Editing a minibinder against a DUF1349 domain-containing protein

The target is a DUF1349 domain-containing protein from Actinomycetes: MAEDLALSELVPIGGTWKGLLFANPKAGVSTTLTWEFSFDFEPLEREFSSATPGLTVDWAVLPEAAWTAMAGLELACDVFAEPVEGSFYYFEHHRYDSVRLTVLEQQETRLRVRATLGGDIDDLGLSVITVEAWLDFEGVYVHLPEKPASVELAAEELAGFTSVDGLVGEDRDFNYLFAPAAG

The starting minibinder is: MKKFTREEKKKLFAFSLVEKFKKREKEEKANGKTNVKKKLKKILIKVLEDMDFSDDDIIEVLKMIDN

Co-folded model of the target and the binder:
């Protein structure tokens, strides 16, 4: 029994951003770097439950951009023009027709990002949602059909799509993660 | 790039992961390792969680490797 959601209840508290280098040649997906931006909100108390809303923009293909130089990047996508999708989680995922996203500012590994979802396909009850928050970098996953034989070879693959400067590679068994050093 | 929905992309990622799982399972069993499937399932679950798969989606992927 989900209660109606009001815009005034959405209080952004941060979130994450990350990259994915992925290919699936059998399905016609050539090697491509995509980005995900996930926004977190304060949990909402409901009569018989607690809801934690979330807003995600993922699978975004950006111009050849170093992960260190994301400020100023923009996406504007109606659902039929780009593979980028936006979704809003409130007890279940709700898809939206359009996505607009701007990276306003970057401080090392953190981005201040604004995203707007429009066109409430799944009837969440909010025709437009805009969020702005600082997002923390998770890193870039390298998930290729043939796993590179070493972290160095995986870094060479990634370097064709974004800067590997400042990233430390880690073998994650089925793929690699390139992330800033843990402090 | 070919257009895929978000759900189709998740399925492509999941299928790729299952193929990697099966290859690794075969290799480790051939090298005499024990408890291979159980160990690799734990790793696979972490990878799926890192990519924001829901519990229901993870259960579906696990069914692919058990049968």
């Amino acid at each position: 029994m989900a209660e109606d959601l009001a815009l005034s209840e959405l209080v952004p508290i941060g979130g994450t951003w990350k990259g994915l280098l992925f290919a699936n040649p059998k399905a016609g997906v050539s090697t491509t770097l995509t980005w995900e931006f996930s926004f977190d909100f304060e949990p909402l108390e409901r009569e018989f439950s607690s809801a934690t809303p979330g807003l995600t923009v993922d699978w975004a293909v950006l111009p050849e951009a170093a992960w260190t130089a994301m400020a100023g990047l923009e996406l504007a996508c109606d659902v039929f023009a780009e593979p980028v999708e936006g979704s809003f989680y409130y007890f279940e995922h709700h898809r939206y027709d359009s996505v607009r996203l701007t990276v306003l500012e970057q401080q090392e590994t953190r981005l201040r990002v604004r995203a707007t979802l429009g066109g409430d396909i799944d009837d969440l009850g909010l025709s437009v949602i805009t969020v702005e928050a600082w997002l923390d970098f998770e890193g870039v996953y390298v998930h290729l059909p043939e796993k590179p034989a070493s972290v160095e070879l995986a870094a060479e693959e990634l370097a064709g799509f974004t800067s590997v400067d400042g990233l430390v590679g880690e073998d994650r068994d089925f793929n690699y993660l390139f992330a800033p050093a843990a402090g | 790039m070919k257009k895929f929905t978000r759900e189709e992309k998740k399925k492509l990622f999941a299928f790729s992961l299952v193929e990697k799982f099966k290859k690794r399972e075969k290799e480790e069993k051939a090298n005499g390792k024990t408890n291979v499937k159980k160990k690799l399932k734990k790793i696979l679950i972490k990878v799926l969680e890192d990519m924001d798969f829901s519990d229901d989606d993870i259960i579906e992927v696990l069914k692919m490797i058990d049968n």

However plausible they look, the structures and binding effects here are all computed predictions, not measurements.

Problem: In the binder's second helix, D50 forms a salt bridge with target R172, rests against Y141 and makes a backbone hydrogen bond to K18. Is the D50M variant predicted to be affinity-enhancing, affinity-reducing or neutral?

Solution: Strongly affinity-reducing, in the prediction. The variant has no reliable bound pose, so its contacts cannot be read. Methionine cannot replace the charge pairing with target R172, which is a likely cause.

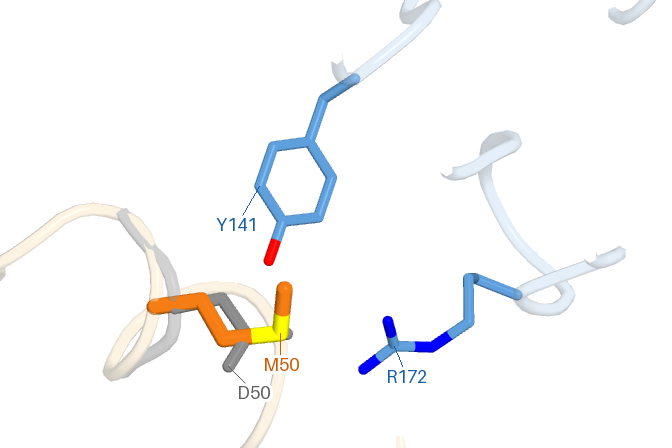
D50M overlaid on the earlier pose near target Y141 and R172, with the old side chain gray, the new one orange and target residues blue. Dashes in these pictures mark polar contacts in a single prediction; a bond that most other predictions lack is treated as absent in the text.

Problem: K20, in the binder's first helix, lies against target H143 and F174 and hydrogen-bonds to the backbone of L144 and P145. What does K20N do to predicted binding?

Solution: It weakens predicted binding. Of those target contacts, only F174 remains, though a few others appear elsewhere. Asparagine is probably too short to lie along the rings and reach the backbone beyond.

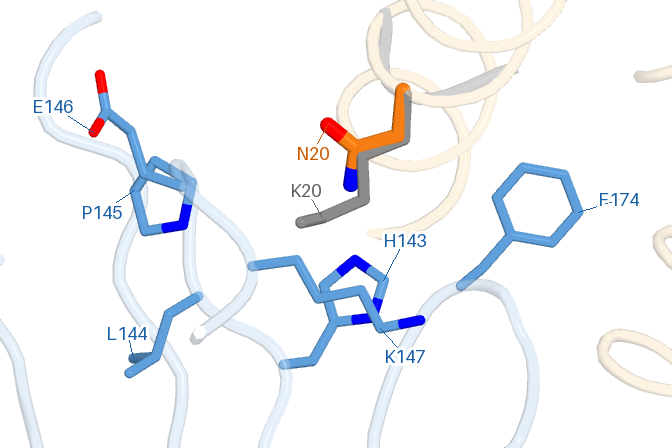
K20N with target H143, L144, P145 and F174.

Problem: K3, in the binder's opening loop, only grazes target F80 and A81. How does K3I change modelled binding?

Solution: It leaves modelled binding about as is, and the edit is not kept. Isoleucine settles against target F80, while binder M1 loses target T32 and P83. The gain and loss may cancel.

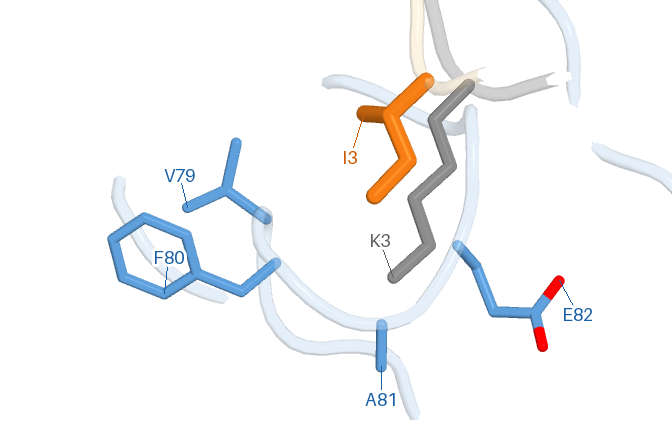
K3I with target V79, F80, A81 and E82.

Problem: In the binder's first helix, K9 leans on target W59, while K20 contacts target H143, L144, P145 and F174. How would you classify the expected effect of K9R+K20A on affinity?

Solution: It is predicted to be affinity-reducing. Binder R9 keeps target W59 and adds salt bridges to D58 and E85, but binder A20 retains only target F174. Binder L12, D50 and M51 also shed contacts. Losing the lysine's reach may outweigh the new bridges, although this variant cannot separate the edits.

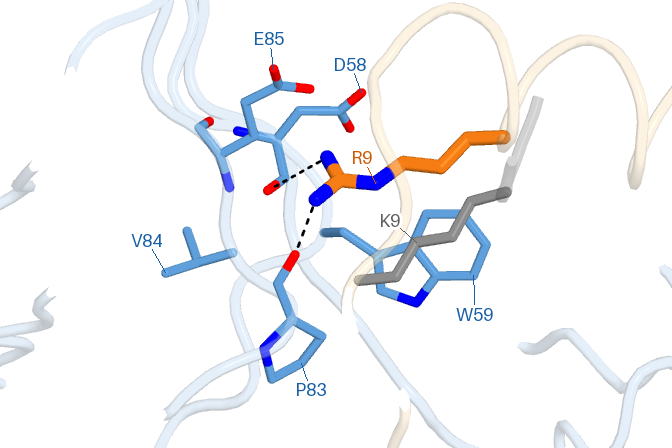
K9R with target D58, W59 and E85.

Problem: L40, in the binder's second helix, just brushes target F174. What is L40I expected to do to binding?

Solution: It greatly weakens predicted binding, leaving no dependable pose. So faint a contact does not explain the loss. Isoleucine branches close to the backbone and might disturb the binder's own helix packing.

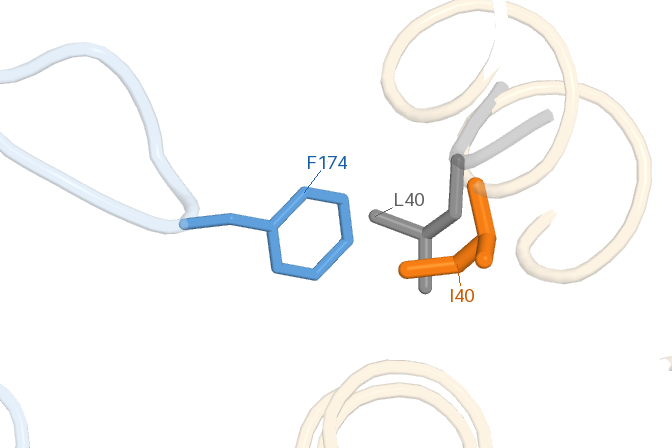
L40I overlaid on the earlier pose near target F174.

Problem: Binder D50 still meets target K18, Y141 and R172. How does D50N change computed binding?

Solution: It erodes computed binding severely, and the binder cannot be placed with confidence. Asparagine keeps roughly the shape of aspartate but drops its charge. Together with D50M, this suggests that the negative charge facing target R172 is what matters.

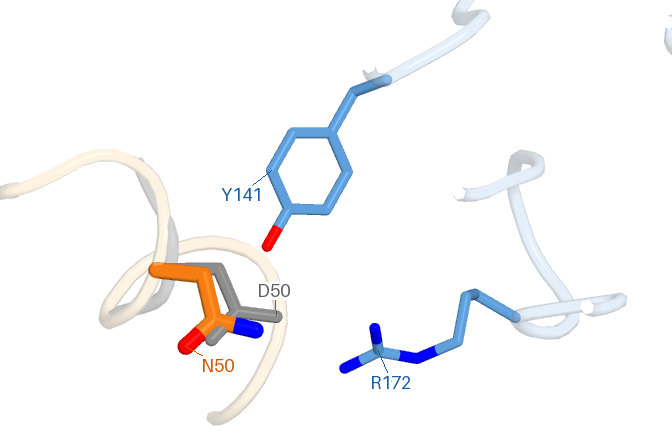
D50N overlaid on the earlier pose near target Y141 and R172.

Problem: Binder K3 skims target F80 and A81, and K46 in the binder's second helix has no lasting target contact. Does K3H+K46R enhance predicted affinity, reduce it or leave it alone?

Solution: It enhances predicted affinity and becomes the running best. Binder H3 hydrogen-bonds to the backbone of target V79, F80 and E82 and nestles against F80, A81 and E82. Binder R46 sits near the like-charged target R172. Histidine, offering both a flat ring and polar atoms, looks the likelier contributor, but neither edit is tested alone.

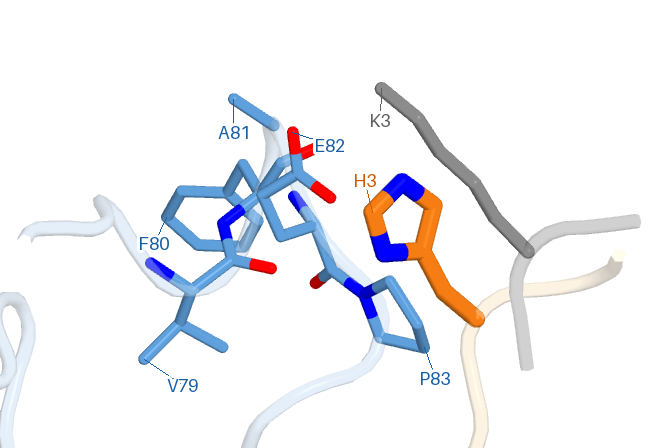
K3H with target V79, F80, A81 and E82.

Problem: In the new running best, binder K20 still spans target H143 and F174 to reach the backbone of L144 and P145. What does K20A alone do to modelled binding?

Solution: It weakens modelled binding. Alanine touches only target F174, and the lysine's hydrogen bonds are gone. As with asparagine, the position seems to need a long side chain with a hydrogen-bond donor at its tip.

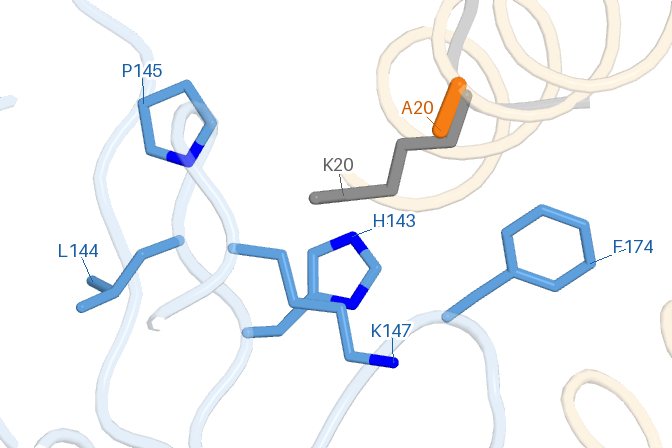
K20A with target H143, L144, P145 and F174.

Problem: Binder E19, in the first helix, forms a salt bridge with target K26, and binder V47, in the second, rests on target F174. Briefly, how does E19N+V47E change predicted binding?

Solution: It erodes predicted binding. Binder N19 has no stable partner, and E47 trades its packing for a hydrogen bond to target N175. The lost salt bridge, the lost nonpolar contact or both could be responsible.

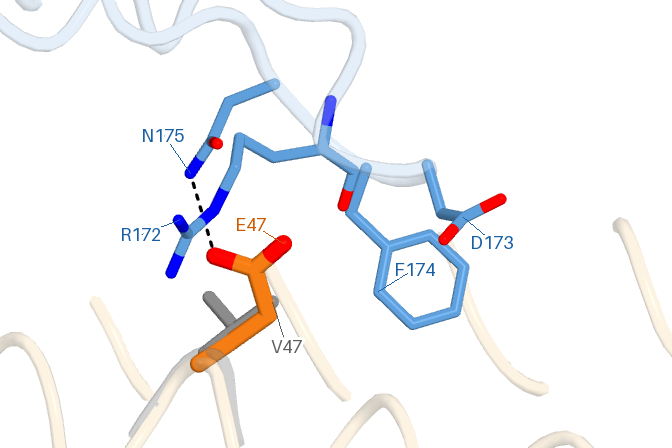
V47E with target R172, D173, F174 and N175.

Problem: Binder D50 contacts target Y141 and R172. Nearby, binder loop residue D52 pairs with target K18, close to the acidic E36 and E138. Is D50N+D52E computed to be affinity-enhancing, affinity-reducing or neutral?

Solution: Computed affinity falls sharply, and no trustworthy pose emerges. D50N already did similar damage on its own, so this says little about D52E.

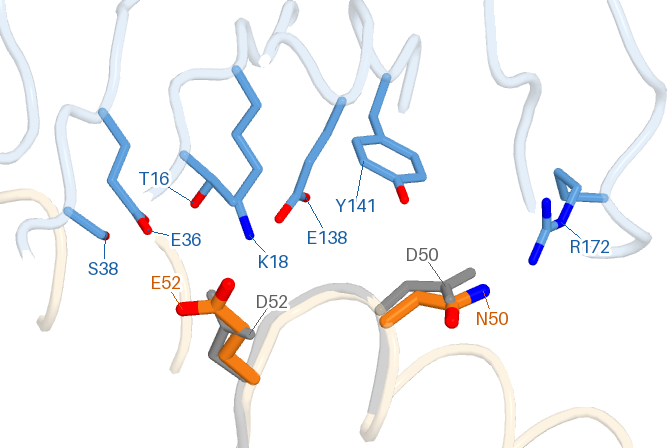
D50N+D52E overlaid on the earlier pose near target K18, E36, E138, Y141 and R172.

Problem: Binder V47 sits against the ring of target F174. What does V47R do to expected binding?

Solution: It weakens expected binding by a large margin, with no convincing placement of the binder. Arginine may crowd the site or be repelled by target R172. Both variants with a charge here fare worse, which suggests a preference for a compact nonpolar side chain.

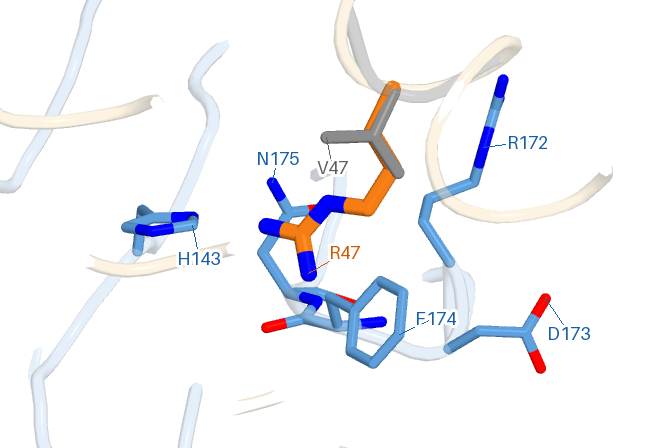
V47R overlaid on the earlier pose near target H143, R172 and F174.

Problem: L12, in the binder's first helix, fits against target F22 and A27. How does L12S change modelled binding?

Solution: It erodes modelled binding badly. Serine still touches target F22 and gains hydrogen bonding to N24, but loses A27. These polar contacts apparently cannot repay the loss of leucine's hydrophobic bulk.

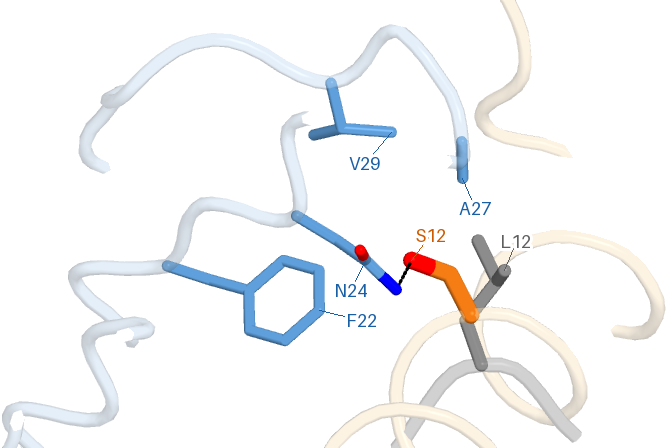
L12S with target F22, N24, A27 and V29.

Problem: F15, also in the binder's first helix, makes no consistent contact with the target. How would you classify F15D by predicted affinity?

Solution: It is predicted to be affinity-enhancing, and it joins K3H+K46R in the running best. Aspartate has no steady target partner either, though binder L12 gains a backbone hydrogen bond to target N24. The contacts at the edited site do not explain the gain, which may be indirect.

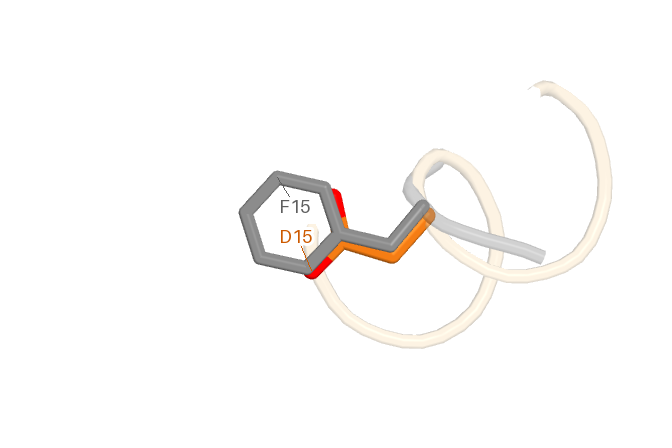
F15D, with no target residue close enough to draw.

Problem: Binder K9 now lies against target D58 and W59, with a salt bridge to D58. What does K9R alone do to computed binding?

Solution: It strengthens computed binding and is carried forward. Arginine keeps the packing and bridges both target D58 and E85, probably because its broad charged tip can serve both acids. Binder R6 gives up its bridge to target D58 and engages H93, while binder L12 picks up target W59. In hindsight, K20A probably masked this benefit in K9R+K20A, although the surrounding design has changed since.

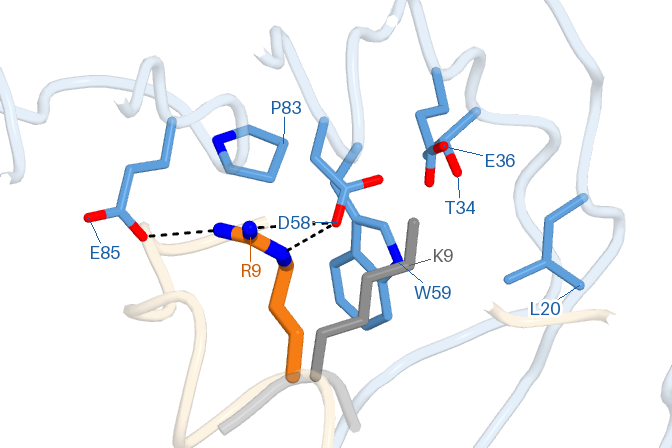
K9R with target D58, W59, P83 and E85.

Problem: In the binder's second helix, L44 makes only glancing contact with target F174, and M51 rests on target Y141. In short, how does L44A+M51Q change predicted binding?

Solution: It boosts predicted binding, and both edits enter the running best. Neither new side chain does more than brush the target. Elsewhere, binder F13 reaches target L20, binder L40 presses against target F174, and binder K20 hydrogen-bonds to that residue's backbone. The helices may be settling more snugly, but the credit cannot be assigned to either edit.

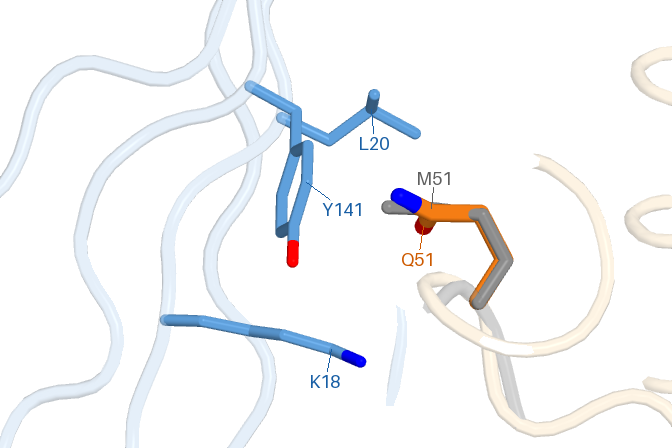
M51Q with target K18, L20 and Y141.

Problem: K22, in the binder's first helix, has no regular partner on the target. Is K22H expected to be affinity-enhancing, affinity-reducing or neutral?

Solution: Roughly neutral in the prediction, so the running best stands. Histidine makes no lasting target contact either, which probably explains why so little changes.

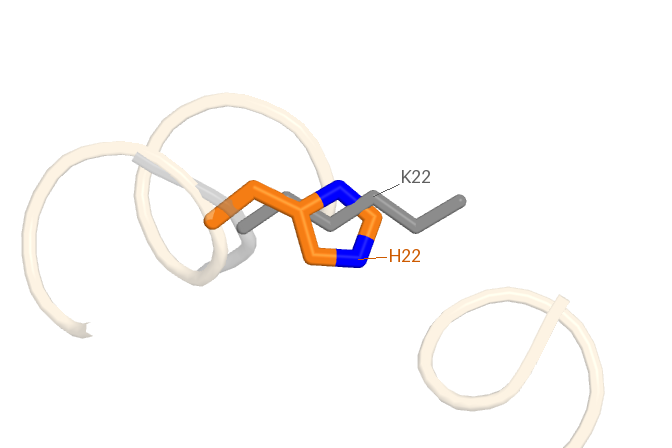
K22H, with no target residue close enough to draw.

The overall best design carries K3H+K9R+F15D+L44A+K46R+M51Q. It is predicted to bind far better than the start, with a confidently modelled interface. Its sequence is: MKHFTREERKKLFADSLVEKFKKREKEEKANGKTNVKKKLKKIAIRVLEDQDFSDDDIIEVLKMIDN

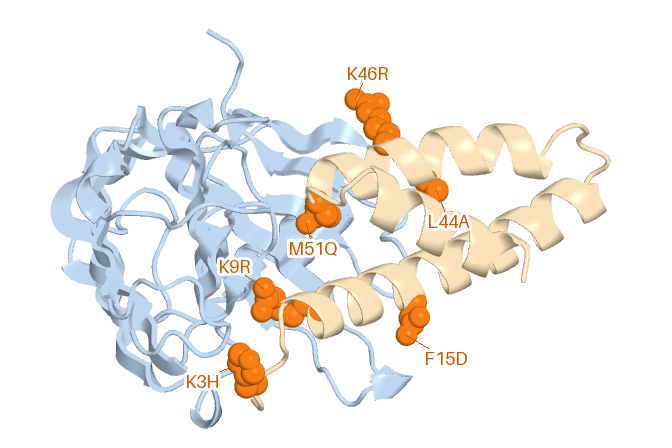
The whole final complex, with the target pale blue, the binder pale orange and side chains that differ from the start as orange spheres.

For this target, the predictions favor a nonpolar binder face bordered by matched charges. Binder L12 and F13 cover target F22, while binder L17, F21, L40, I43 and V47 gather around target F174. Within that face, the variants support hydrophobic bulk at binder position 12, leucine at 40 and a compact nonpolar residue at 47.

Around it, the predictions favor aspartate at binder position 50 facing target R172, arginine at 9 between target D58 and E85, and lysine at 20 reaching the target backbone near L144. Histidine at binder position 3 appears to suit the target backbone around V79 and E82, though it is tested only alongside K46R. F15D and L44A+M51Q suggest that residues with little direct contact also deserve attention.

The changes to avoid, by these predictions, are neutralizing binder D50, shortening K20, making L12 small and polar, swapping L40 for isoleucine and putting a charge at position 47.